Interviewer: The target is a bacterial transcriptional activator domain-containing protein from unclassified Candidatus Stahlbacteria.

Target sequence: MRLQALNLYREDLFPEDIYEDYTTVERERLRENYLETLLKVSEFFLEKGEYDIAIRYANRVLAKDRLCEDGYRLLILLEYKKGNRTEAIRIYKKYRDYLKDELGVGPDEEITGIYERITHR

Starting minibinder: RIENQLIALMAYKQFGDADKAKEYVKNNPDISDEDKEVIYEFIDIIKGLGPAQVSDLLNEVYRDYLASQ

This is the structural model for those sequences.
């Protein structure tokens, strides 16, 4: 296996207790950075055509931030790319209704534009 | 394919630095030039993560790798 031949190994880089002293601001920054990275990982797999894996990472974003528009945008696009047009529409409507219930607003033009393309073609 | 993302994460975890991780990968003759470029791209995606987050993501990608076998 190529991984074994590369002589890479799993080893703790740093003690876990180093992170326990982060301020509230530092913890929020790290959380935001992690969410942004998960979105980039999802987009990376989308670009490689690995749609099921990309969906998993988009869903992980939404598990940590239920109203993340970029997470929903990726899910909608990914299901559409898989040929699941009906599921993509369902996800958009779920997000629209959730956003209205939680914040009293409608979706951004970017995600609405994706929905309109999906429903017309 | 997912193997490239595992290599990226393992190298970044081992060296704690994107440039050092890329240099390790660059110097490995067992990795094709095409695969090296994919690995560099992924290192750049993850290079802002803290060590605990790198370990968490590594475990996630490792599960994806096993499922792909």

Designer: All structures and outcomes here are computed predictions, not measurements.

Interviewer: What happens with Y to S at position 24 and G to I at position 48 of the binder?

Designer: The modelled interface deteriorates sharply. In the parent, Y24 in helix 2 hydrogen-bonds to the target's L6 backbone and touches its L8, while the backbone of loop residue G48 bonds to target N33. The mutant has no reliable placement, so neither edit can be singled out.

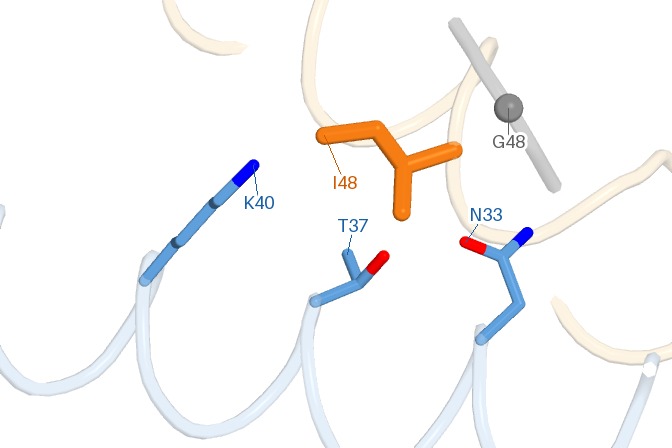
G to I at position 48, overlaid on the parent's pose, with the old side chain gray, the new one orange and target N33, T37 and K40 blue. The close-ups each come from a single predicted structure, whose polar contacts are dashed; the discussion ignores those that don't recur across predictions.

Interviewer: And I to V at position 7 with L to F at position 49?

Designer: The modelled interface deteriorates. Binder V7 keeps target L6 and adds M1, and binder F49 still meets target Y34 and T37. The cost may lie elsewhere: despite some new contacts, helix 1 loses packing against target I53 and F44 and a salt bridge to R2.

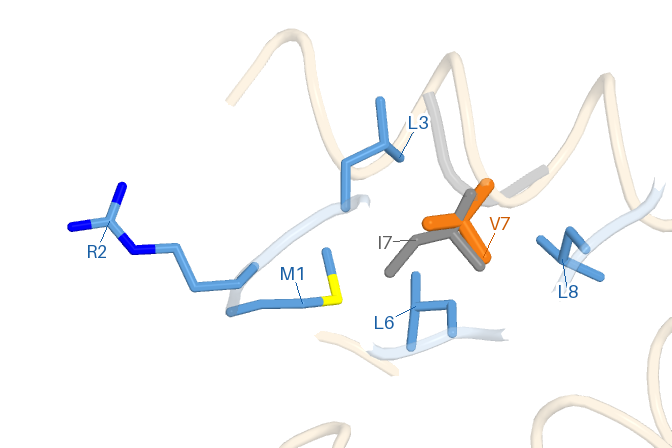
I to V at position 7, with target M1, R2, L3, L6 and L8.

Interviewer: What about D to Y at position 35 and Q to L at position 53?

Designer: The deterioration is large. The parent's D35 in helix 3 pairs with target R2, and its Q53 in helix 4 bonds to the target's L30 backbone and rests against Y34. Neither new side chain can make those polar interactions, which may be why no dependable pose emerges.

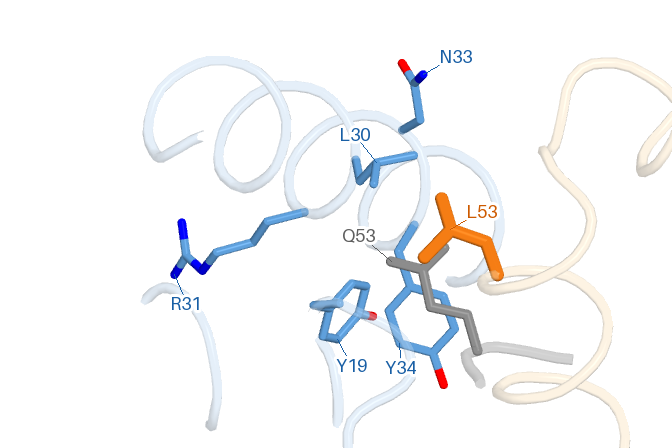
Q to L at position 53, with target Y19, L30, R31, N33 and Y34.

Interviewer: How does L to K at position 57 fare?

Designer: The modelled interface deteriorates greatly. Binder L57 in helix 4 lies against target Y57, and with lysine the binder's placement becomes uncertain. Burying a charge at a hydrophobic contact is probably costly.

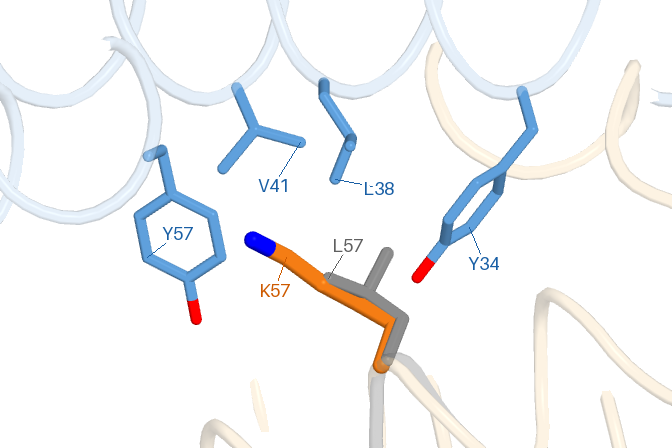
L to K at position 57, overlaid on the parent's pose, with target Y34, L38, V41 and Y57.

Interviewer: What of E to K at position 3 with Q to K at position 53?

Designer: This mutant's modelled interface deteriorates. Reversing the charge at binder position 3 removes a salt bridge to target R2, a bond to the L3 backbone and packing against both. Binder K53 keeps target Y34 but loses the L30 hydrogen bond, and the pose shifts. Either edit could be responsible.

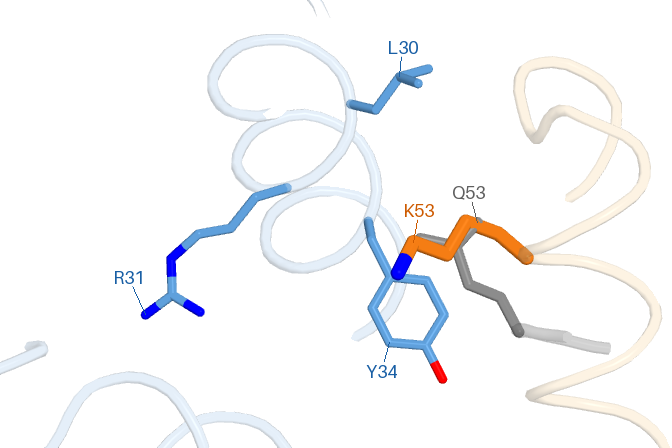
Q to K at position 53, with target L30, R31 and Y34.

Interviewer: And I to Q at position 46 with Y to H at position 62?

Designer: The modelled interface deteriorates severely, leaving no trustworthy pose. The parent's I46 only grazes target T37 and its Y62 has no stable target partner, so the contacts do not explain this.

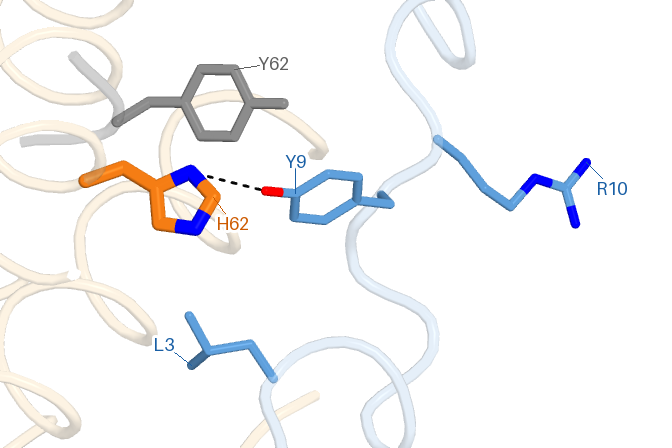
Y to H at position 62, with target L3, Y9 and R10.

Interviewer: What comes of E to D at position 3 and E to I at position 60?

Designer: Together they make the modelled interface deteriorate. Binder D3, perhaps too short, loses the salt bridge to target R2 and only brushes L3. Binder I60 gives up its salt bridge to target R60 but stays against that residue and adds Y57. The two effects cannot be separated.

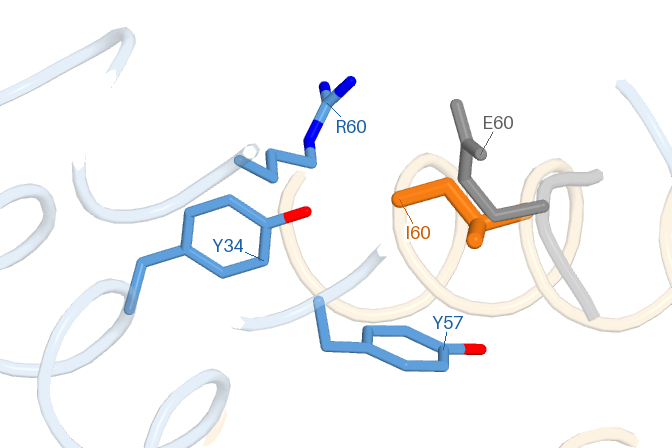
E to I at position 60, with target Y34, Y57 and R60.

Interviewer: What about Q to Y at position 53?

Designer: The modelled interface improves, and this mutant becomes the parent. Binder Y53 gives up glutamine's hydrogen bond to the target's L30 backbone, but packs against target L30 and R31 as well as Y34. A broad aromatic ring plausibly covers this patch more fully.

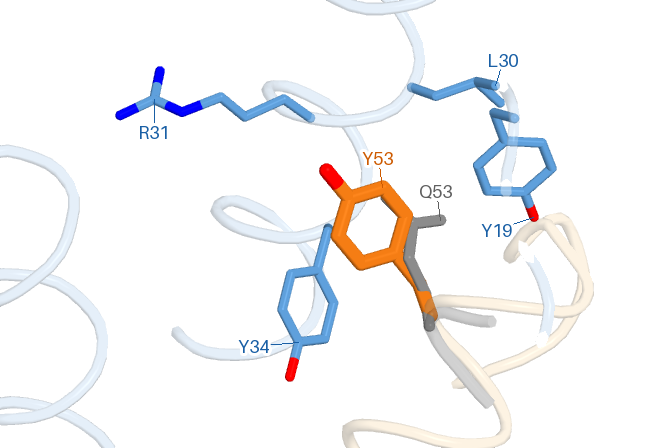
Q to Y at position 53, with target Y19, L30, R31 and Y34.

Interviewer: And I to Q at position 45 with Y to L at position 53?

Designer: The modelled interface deteriorates. Binder L53 retains only target Y34. In helix 3, binder I45 lies against target K40 and F44, whereas Q45 leaves F44 and hydrogen-bonds to target N33, T37 and K40 in a shifted pose. The new polar contacts apparently do not repay the lost packing.

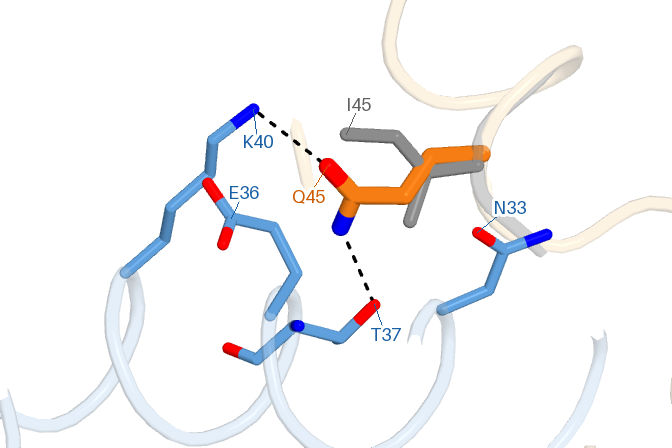
I to Q at position 45, the parent overlaid on the new pose, with target N33, E36, T37 and K40.

Interviewer: What does L to E at position 49 do?

Designer: It makes the modelled interface deteriorate. The parent's loop residue L49 sits against target Y34 and T37, while glutamate finds no lasting partner and the binder adopts a different pose. This patch seems to prefer a nonpolar side chain.

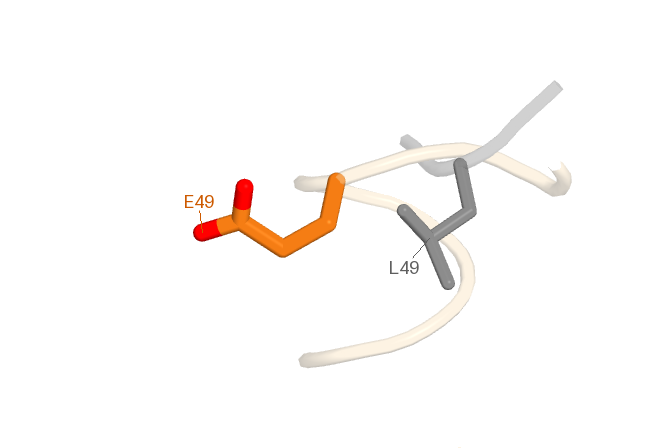
L to E at position 49, the parent overlaid on the new pose, with no target residue near enough to draw.

Interviewer: And E to D at position 41?

Designer: The modelled interface deteriorates. Binder E41 in helix 3 leans on target F44, close to the like charge of target E47. Aspartate keeps the charge but makes no stable contact, suggesting that the extra carbon is needed to reach the ring.

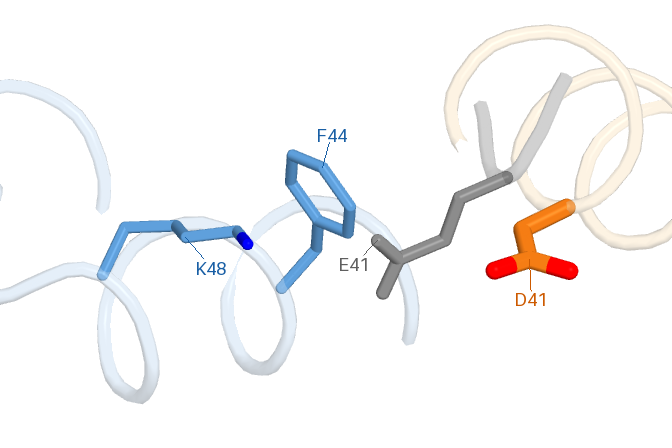
E to D at position 41, with target F44 and K48.

Interviewer: How about E to Q at position 3 and L to N at position 49?

Designer: Here the modelled interface deteriorates sharply. Binder Q3 loses the salt bridge to target R2, binder N49 loses target Y34 and T37, and the binder sits differently. Removing two separate anchors may explain the size of the drop.

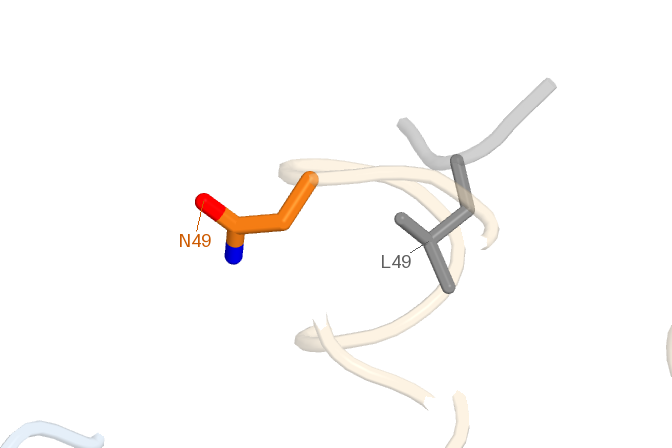
L to N at position 49, the parent overlaid on the new pose, with no target residue near enough to draw.

Interviewer: What follows from N to M at position 4 and D to Y at position 35?

Designer: A large deterioration in the modelled interface. The parent's N4 only skims target R2, while its D35 forms a salt bridge there. Neither replacement holds a contact, and the pose shifts. The lost charge pair is a likely cause, though no mutant isolates it.

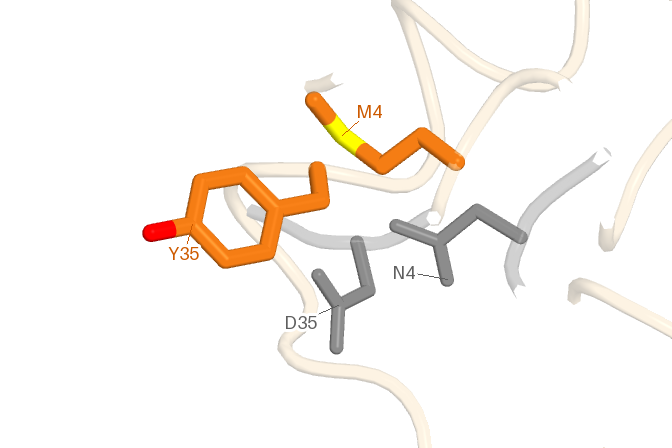
D to Y at position 35 and N to M at position 4, the parent overlaid on the new pose, with no target residue near enough to draw.

Interviewer: And I to Q at position 46 with Y to L at position 53?

Designer: The modelled interface deteriorates greatly. Binder L53 again loses target L30 and R31, and the shifted pose takes binder Q5 and E41 off target F44. Position 46 grazes target T37 either way. Both mutants carrying Q46 fare very poorly, so the isoleucine might support the binder's own fold.

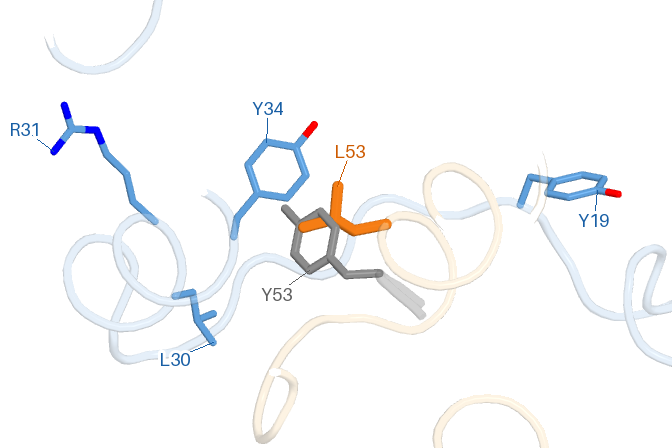
Y to L at position 53, with target Y19, L30, R31 and Y34.

Interviewer: What about Q to K at position 14 and E to M at position 60?

Designer: The modelled interface improves, and both edits pass into the parent. Binder position 14 hardly touches target L8 before or after. Binder M60 loses the salt bridge to target R60 but packs against both R60 and Y57. A flexible nonpolar chain may suit that surface, though isoleucine has the same partners in a mutant that deteriorates, and neither edit is tested alone.

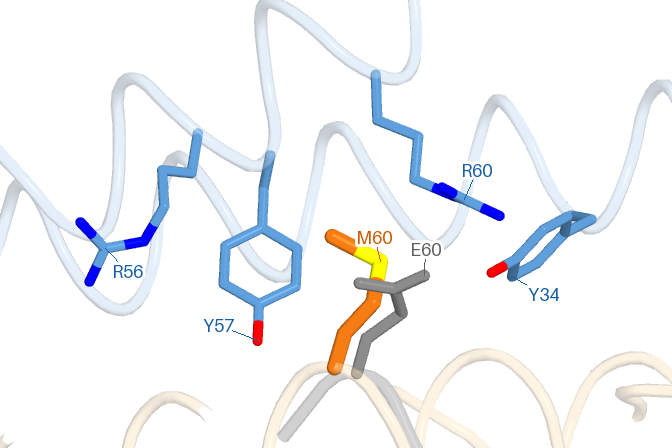
E to M at position 60, with target Y34, R56, Y57 and R60.

Interviewer: And V to S at position 38 with G to S at position 50?

Designer: With this pair the modelled interface improves, giving a new parent. Binder S38 stays at the fringe, near target F44 and now K48. In the loop, S50 meets target L30 where glycine has no steady partner, and the backbone of binder A52 gains a hydrogen bond to target E20. A better seated loop is plausible, but the credit belongs to the pair.

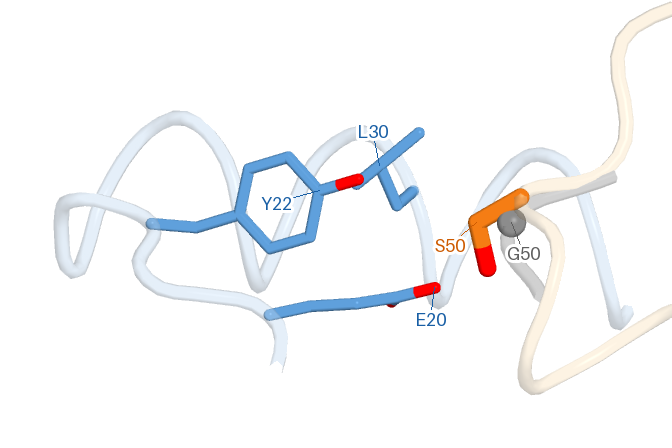
G to S at position 50, with target E20, Y22 and L30.

Interviewer: How does E to Q at position 41 fare?

Designer: The modelled interface is essentially unchanged, so the parent keeps E41. Glutamine preserves the packing against target F44 and removes the like charge near target E47. Taken with the aspartate mutant, this suggests that length matters more than charge here.

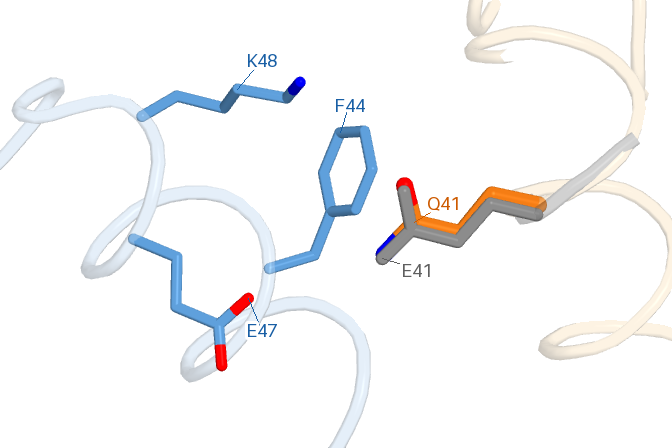
E to Q at position 41, with target F44, E47 and K48.

Interviewer: What of E to K at position 3 and Q to L at position 5?

Designer: The modelled interface deteriorates. Binder K3 bonds to the target's M1 backbone instead of engaging R2 and L3, and binder N4 and D35 also lose their bonds to target R2. Binder L5 moves from target F44 and F45 to V41. Repulsion from target R2 would fit both mutants carrying K3, although each has a second edit.

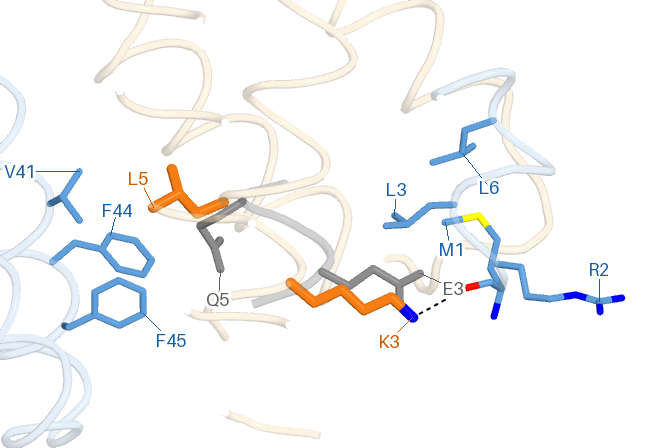
E to K at position 3 and Q to L at position 5, with target M1, R2, L3, V41, F44 and F45.

Interviewer: And R to S at position 1 with L to F at position 57?

Designer: The modelled interface deteriorates severely. Binder S1 removes a like charge near target R2, and binder F57 adds target L38 and V41 to the Y57 contact, so the local contacts do not explain it. The bulkier ring may disturb the wider fit, since binder Q5 loses its packing against target F44, as does binder D56 against target Y34.

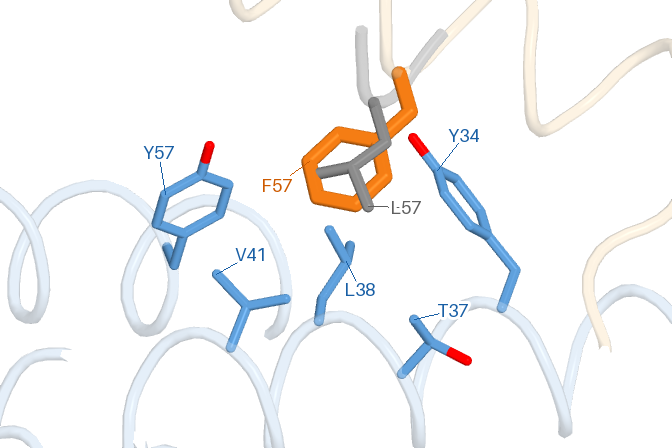
L to F at position 57, with target Y34, T37, L38, V41 and Y57.

Interviewer: Which design is best overall?

Designer: The one carrying Q to K at position 14, V to S at position 38, G to S at position 50, Q to Y at position 53 and E to M at position 60. Its modelled interface is confidently predicted and greatly improved over the start.

Final sequence: RIENQLIALMAYKKFGDADKAKEYVKNNPDISDEDKESIYEFIDIIKGLSPAYVSDLLNMVYRDYLASQ

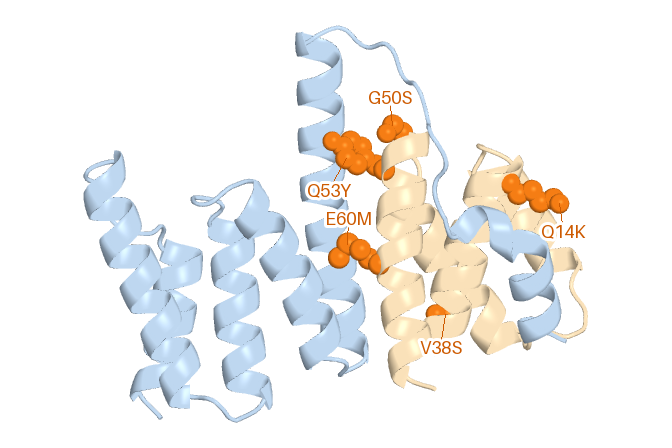
The final complex, with the target pale blue, the binder pale orange and side chains that differ from the start as orange spheres.

Interviewer: So what does this target want from a binder?

Designer: The predictions favor nonpolar coverage of its helices. The clearest gain is tyrosine at binder position 53, across target L30, R31 and Y34. They also favor leucine at position 49 against target Y34 and T37, and leucine at position 57 against target Y57. Around target F44, the binder keeps Q5, F42 and I45, with a side chain as long as glutamate or glutamine at position 41.

Acidic residues at binder positions 3 and 35 appear to suit target R2, and binder M60 and S50 accompany gains, though all that evidence comes from paired edits. The predictions disfavor charge at positions 49 and 57 and a shorter chain at position 41. More tentatively, they disfavor phenylalanine in place of either leucine, glutamine at position 46 and anything that breaks the salt bridges to target R2.